Q: The target is a Roadblock/LC7 family protein from the TACK group.

Target sequence: MSVTQNVNENEEKLLNMILGEIPSSRVAIICDHEGNILWNSIRDNTTSYLTVDETKESLKRSIESWEKRDVLSEKIGKGKYAIVAYDKIKRITVPLPNNHLLFVSLEGEEFGNIQNIMTIVNWVEENMPL

Starting nanobody: EVQLVESGGGLVQTGDSLRLSCAASGSSSPPAFMAWFRQAPGKQRELVARVGLLGATYYADFAKVRFTISRDTAKQTVYLQMSSLRPEDTAVYYCAVEGPSDEYWGQGTQVTVSS

Predicted complex (target, then binder):
Amino acid sequence: MSVTQNVNENEEKLLNMILGEIPSSRVAIICDHEGNILWNSIRDNTTSYLTVDETKESLKRSIESWEKRDVLSEKIGKGKYAIVAYDKIKRITVPLPNNHLLFVSLEGEEFGNIQNIMTIVNWVEENMPL
Amino acid sequence: EVQLVESGGGLVQTGDSLRLSCAASGSSSPPAFMAWFRQAPGKQRELVARVGLLGATYYADFAKVRFTISRDTAKQTVYLQMSSLRPEDTAVYYCAVEGPSDEYWGQGTQVTVSS
Repeated sequence: MSVTQNVNENEEKLLNMILGEIPSSRVAIICDHEGNILWNSIRDNTTSYLTVDETKESLKRSIESWEKRDVLSEKIGKGKYAIVAYDKIKRITVPLPNNHLLFVSLEGEEFGNIQNIMTIVNWVEENMPL
Repeated sequence: EVQLVESGGGLVQTGDSLRLSCAASGSSSPPAFMAWFRQAPGKQRELVARVGLLGATYYADFAKVRFTISRDTAKQTVYLQMSSLRPEDTAVYYCAVEGPSDEYWGQGTQVTVSS
């Protein structure tokens, strides 16, 4: 006998783990393949630099870019993450197994946060199927 | 199913230190969170401290100064270092982990602090 889990609860838990475990994380979002925001978590006292419309447009561009990256997967393996760094923030996107996209906005210059995000994502994929 | 085995409890005197350990088994992946709770006679079980997969910690107010939680992910083990123990710290200390849908609890280890 198994407990039926809402797949959306596991995605919410993923976002909460990222914000809880990574102090430099500002915003974490999961969207579907059309860029519709499904889950959104924001660190307390965080001011958004982008409007909702700007964020949605950026997510759509990320989805399109990942679709293009995926054509190389037969030759060089599955894409893991992409980073776009601005003076104020880094924006990291991670394709998820359920054809959703994880987006995380980070402060600071440290690259260790990428490894930390991927550790959490891999844990969730292994333990809380999306 | 995750199984938890606590150790390190015992009888100590006020001002002493004590280190509790809890080993988790029965899963190929480390738990997302490992925590210590305690329950004194006649009281409700209360959180002492929690540590996440990447080492982020949270402490109850009474524990912030005197207790330290840590984990060794390779051994799937969580520790609670308790210092400057007081009689009010007397309780059964329980190890807990959070699974995807359920919490798992150990059987508890008794800590008794005498005057």

A: All structures and binding outcomes here are computed predictions, not measurements.

Q: Numbering each chain sequentially, what is the expected effect of S29A, in the binder's CDR1?

A: Essentially none, so the starting sequence remains the working design. Ser29 hydrogen-bonds to the target's Asn127, whereas alanine, lacking a hydroxyl, only grazes Asn127 and Trp123. The binder's Pro100 gains contact with Asn127, which may offset the loss.

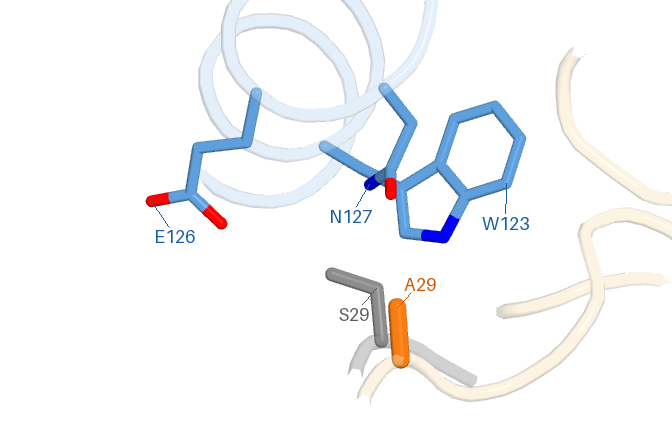
S29A, with the old side chain in gray, the new in orange, and target residues Trp123, Glu126 and Asn127 in blue. Here and below, any dashes link polar atoms that lie close in one sampled model; the text follows the consensus of the predictions, so the two can differ.

Q: Would the nanobody bind better or worse after P100S, in CDR3?

A: Neither; predicted binding is similar, and proline stays. Pro100 lightly brushes the target's Lys13, Asn127 and Met128. Serine hydrogen-bonds to the Asn127 backbone and rests against Met128, without evident benefit.

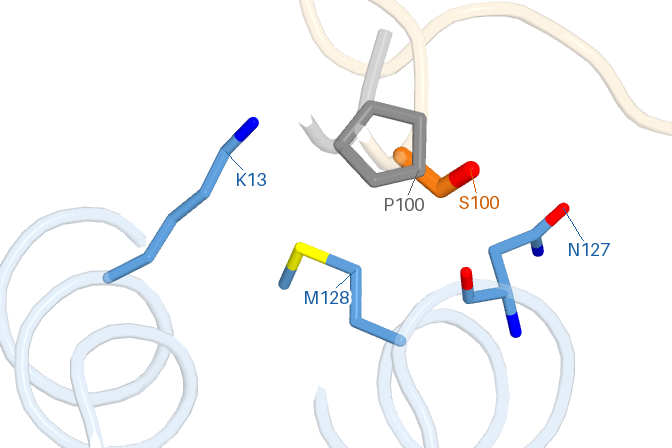
P100S beside target residues Lys13, Asn127 and Met128.

Q: Does F33I/L53T improve recognition of the target?

A: No, predicted recognition worsens sharply, and both substitutions are dropped. In CDR1, Phe33 only grazes the target's Glu21. In CDR2, Leu53 makes a backbone hydrogen bond to Glu21 and lies against the target's Trp123. The variant cannot be placed reliably. A shorter, polar threonine may forfeit the tryptophan contact, but the two effects cannot be separated.

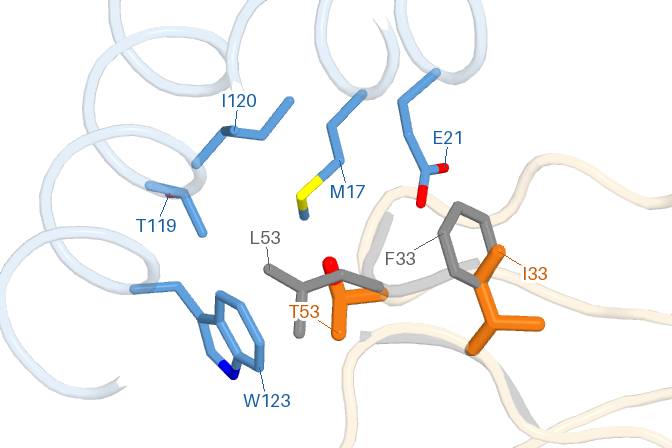
F33I/L53T laid onto the earlier design's pose, with target residues Met17, Glu21, Thr119, Ile120 and Trp123.

Q: After E98D, in CDR3, does the nanobody bind more or less avidly?

A: Apparently neither; modelled binding looks unchanged, and Glu98 stays. Both acids form a salt bridge with the target's Lys13, whose flexible side chain probably accommodates the shorter aspartate.

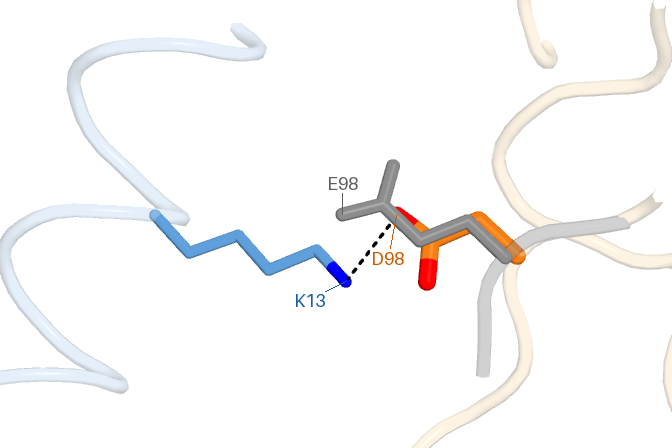
E98D beside the target's Lys13.

Q: What effect should P100K have on binding?

A: It is expected to make little difference and is not kept. Like proline, lysine just skims the target's Asn127 and Met128, and the faint contact with Lys13 disappears.

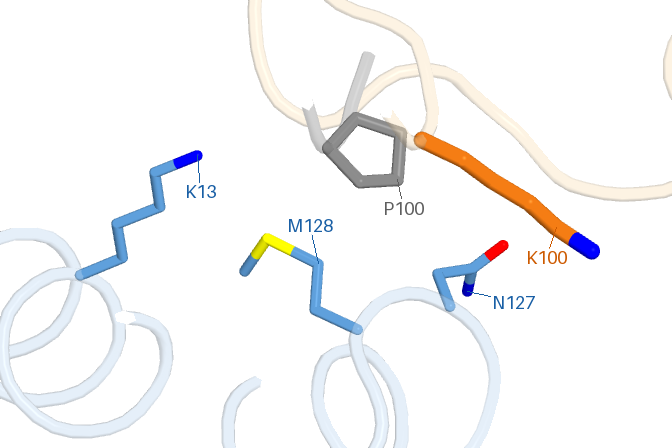
P100K with target residues Lys13, Asn127 and Met128.

Q: Would binding be better or worse after P31K, in CDR1?

A: Worse, by prediction, so the working design is unchanged. Pro31 has only marginal contact with the target's Trp123, and the lysine variant has no dependable binding position. The contacts do not explain this; a flexible, charged residue might unsettle the loop.

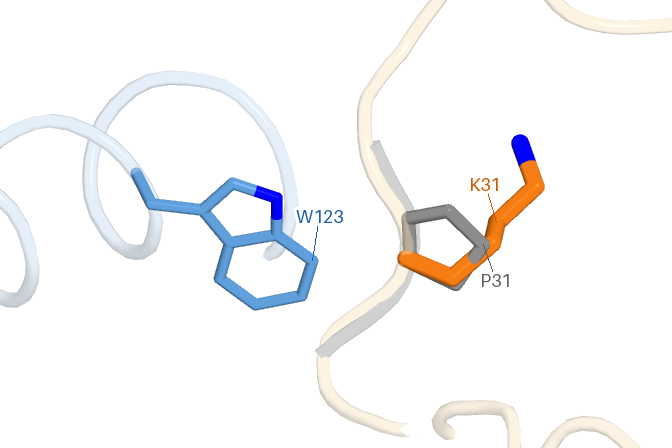
P31K near the target's Trp123.

Q: Does L54I, in CDR2, confer improved recognition?

A: Yes, predicted recognition improves, and this becomes the working design. Isoleucine keeps leucine's backbone hydrogen bond to the target's Glu21 and its packing against Glu21, Asn116, Thr119 and Ile120, while also reaching Ile22. The binder's Leu53 now meets Thr119 and Ile120, and its Pro100 meets Trp123. Branching nearer the backbone may seat the loop more snugly against the target's helices.

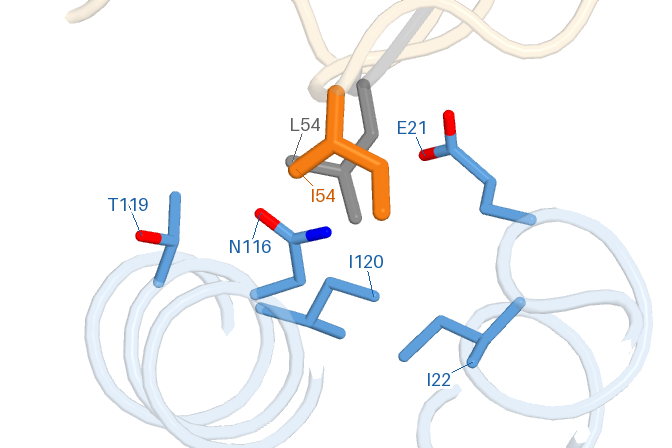
L54I among target residues Glu21, Ile22, Asn116, Thr119 and Ile120.

Q: After G52P, also in CDR2, is binding more or less avid?

A: Far less avid in the prediction, so glycine stays. Gly52 scarcely contacts the target's Glu21, yet with proline no convincing complex emerges. Proline restricts the backbone and may distort the loop that presents the binder's Leu53 and Ile54.

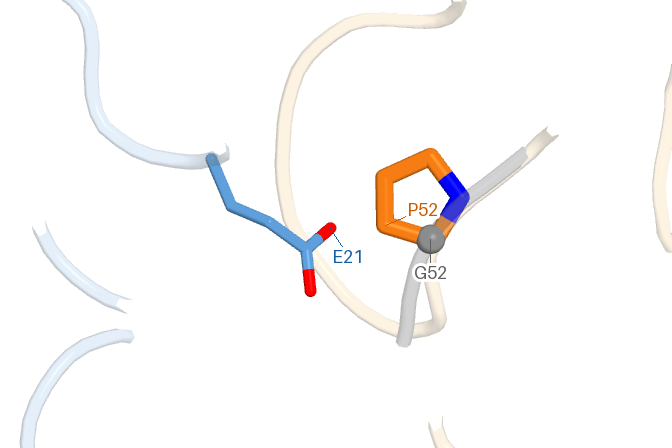
G52P laid onto the earlier design's pose, near the target's Glu21.

Q: What is the expected effect of P30Y, in CDR1?

A: It is expected to diminish binding and is discarded. Tyrosine retains proline's backbone hydrogen bond to the target's Trp123 and adds packing there, so the contacts do not account for the decline. Proline's rigidity may help shape this loop.

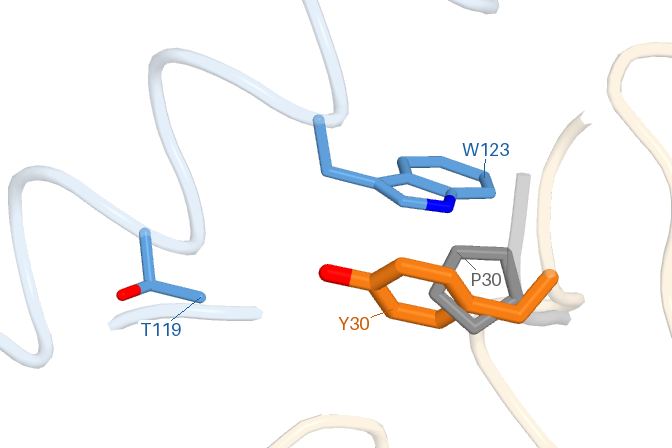
P30Y with target residues Thr119 and Trp123.

Q: Would the nanobody bind better or worse with G55L, in CDR2?

A: Neither; it is predicted to bind similarly, and Gly55 stays. Both residues only brush the target's Glu21, so the added hydrophobic bulk seems to find nothing to hold.

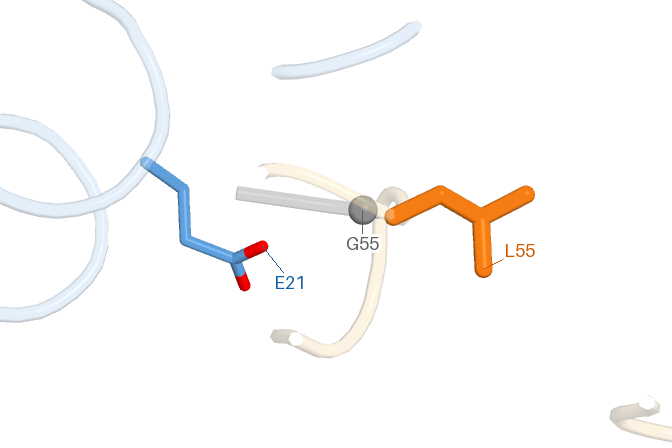
G55L beside the target's Glu21.

Q: Does I54H improve recognition?

A: No, computed recognition is far worse, and isoleucine stays. Ile54 nestles among the target's Glu21, Ile22, Asn116, Thr119 and Ile120, while the histidine variant has no reliable placement. A flat, polar ring probably suits this patch poorly.

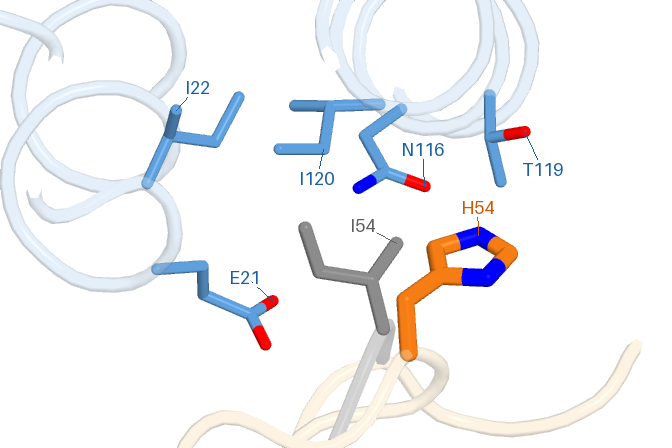
I54H laid onto the earlier design's pose, among target residues Glu21, Ile22, Asn116, Thr119 and Ile120.

Q: After I54N, does the nanobody bind more or less avidly?

A: Much less avidly, the prediction suggests, so Ile54 is retained. Its close packing gives way to an uncertain arrangement. Asparagine is roughly leucine-shaped but polar, which suggests that this position needs hydrophobic character as well as fit.

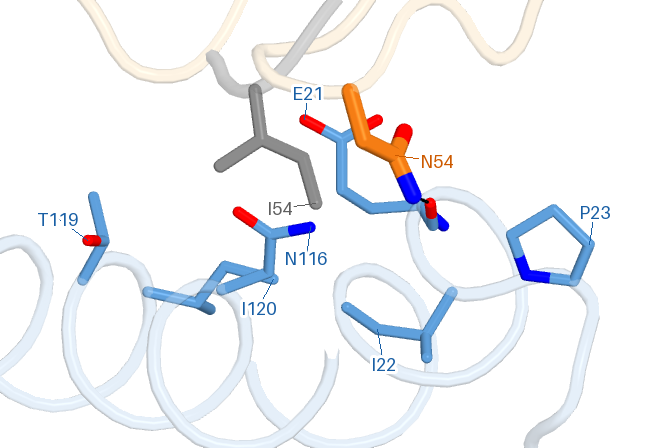
I54N with target residues Glu21, Ile22, Pro23, Asn116, Thr119 and Ile120.

Q: What effect should F33Q/I54L have?

A: It is expected to weaken binding, and neither substitution is kept. In the working design, Phe33 rests on the target's Met17; glutamine makes no lasting contact. Leu54 loses the target's Ile22, and the packing that the binder's Leu53 and Pro100 gained with L54I also goes. That reversal could explain the decline, leaving glutamine's share uncertain.

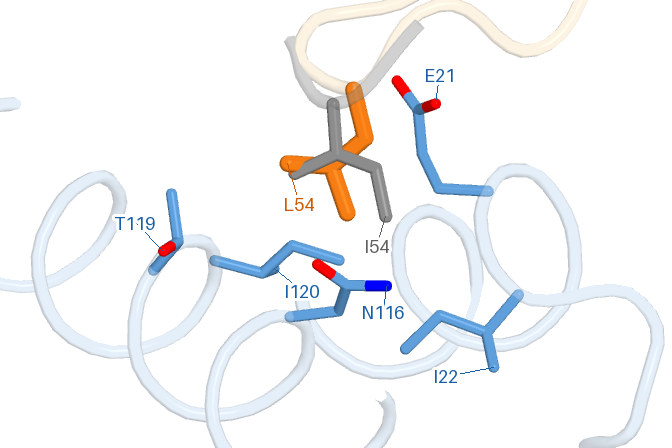
I54L among target residues Glu21, Ile22, Asn116, Thr119 and Ile120.

Q: Would binding be better or worse after A56T/P100A?

A: Better, by prediction, and both enter the working design. In CDR2, Thr56 keeps alanine's packing and backbone hydrogen bond with the target's Glu21, and its hydroxyl adds a bond to that residue's backbone. Ala100 preserves the backbone hydrogen bond that Pro100 now makes to the target's Lys13, plus packing against Asn127 and Met128, but loses Trp123. The binder's Ile54 also loses its contact with Ile22. The new hydrogen bond is a plausible contributor, though neither substitution is tested alone.

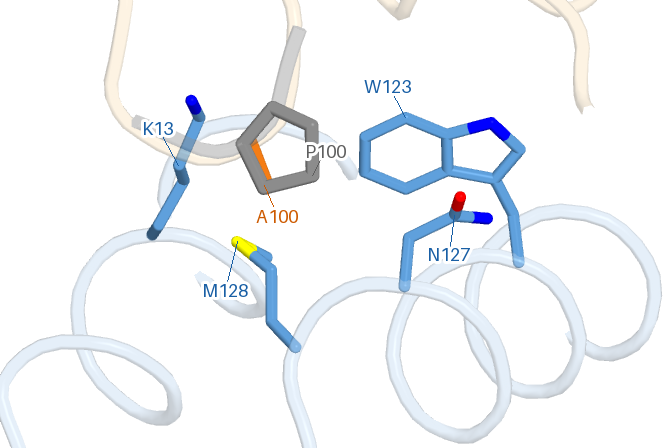
P100A with target residues Lys13, Trp123, Asn127 and Met128.

Q: Does P31F confer improved recognition?

A: Yes, modelled recognition improves, and Phe31 is kept. Like proline, it only grazes the target's Trp123, so the contacts offer no explanation. Since lysine fares worse here, the loop may prefer a nonpolar residue.

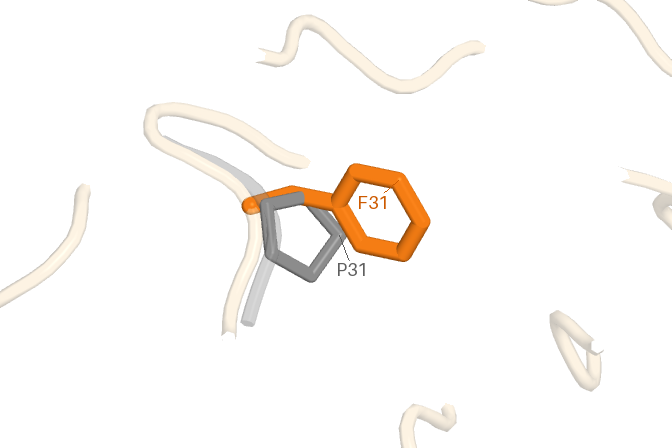
P31F, with no target residue close enough to be drawn.

Q: Which design is best overall?

A: The one carrying P31F/L54I/A56T/P100A. It is predicted to bind far better than the starting nanobody, with moderate confidence in its interface.

Final sequence: EVQLVESGGGLVQTGDSLRLSCAASGSSSPFAFMAWFRQAPGKQRELVARVGLIGTTYYADFAKVRFTISRDTAKQTVYLQMSSLRPEDTAVYYCAVEGASDEYWGQGTQVTVSS

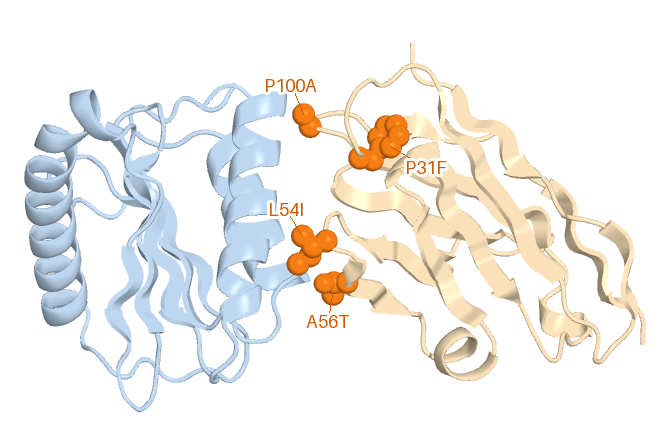
The whole final complex, with the target in pale blue, the binder in pale orange and the substituted side chains as orange spheres.

Q: What does this target want from a binder?

A: The predictions favor a CDR2 that combines hydrogen bonds to the target's Glu21 with aliphatic packing against its helices. Leu53 covers the target's Met17, Thr119, Ile120 and Trp123. Position 54 does best with isoleucine, ahead of leucine, and threonine at 56 offers a hydroxyl, though its benefit is seen only alongside Ala100.

In CDR1, Pro30 and the small Ala32 engage the target's Trp123, and phenylalanine is favored at 31. In CDR3, either acid at 98 pairs with the target's Lys13, supported by the backbones of Gly99 and Ala100. Binder positions 29, 55 and 100 tolerate the substitutions tried.

The predictions argue against polar residues at 54, proline at 52, tyrosine at 30, lysine at 31 and the F33I/L53T pair.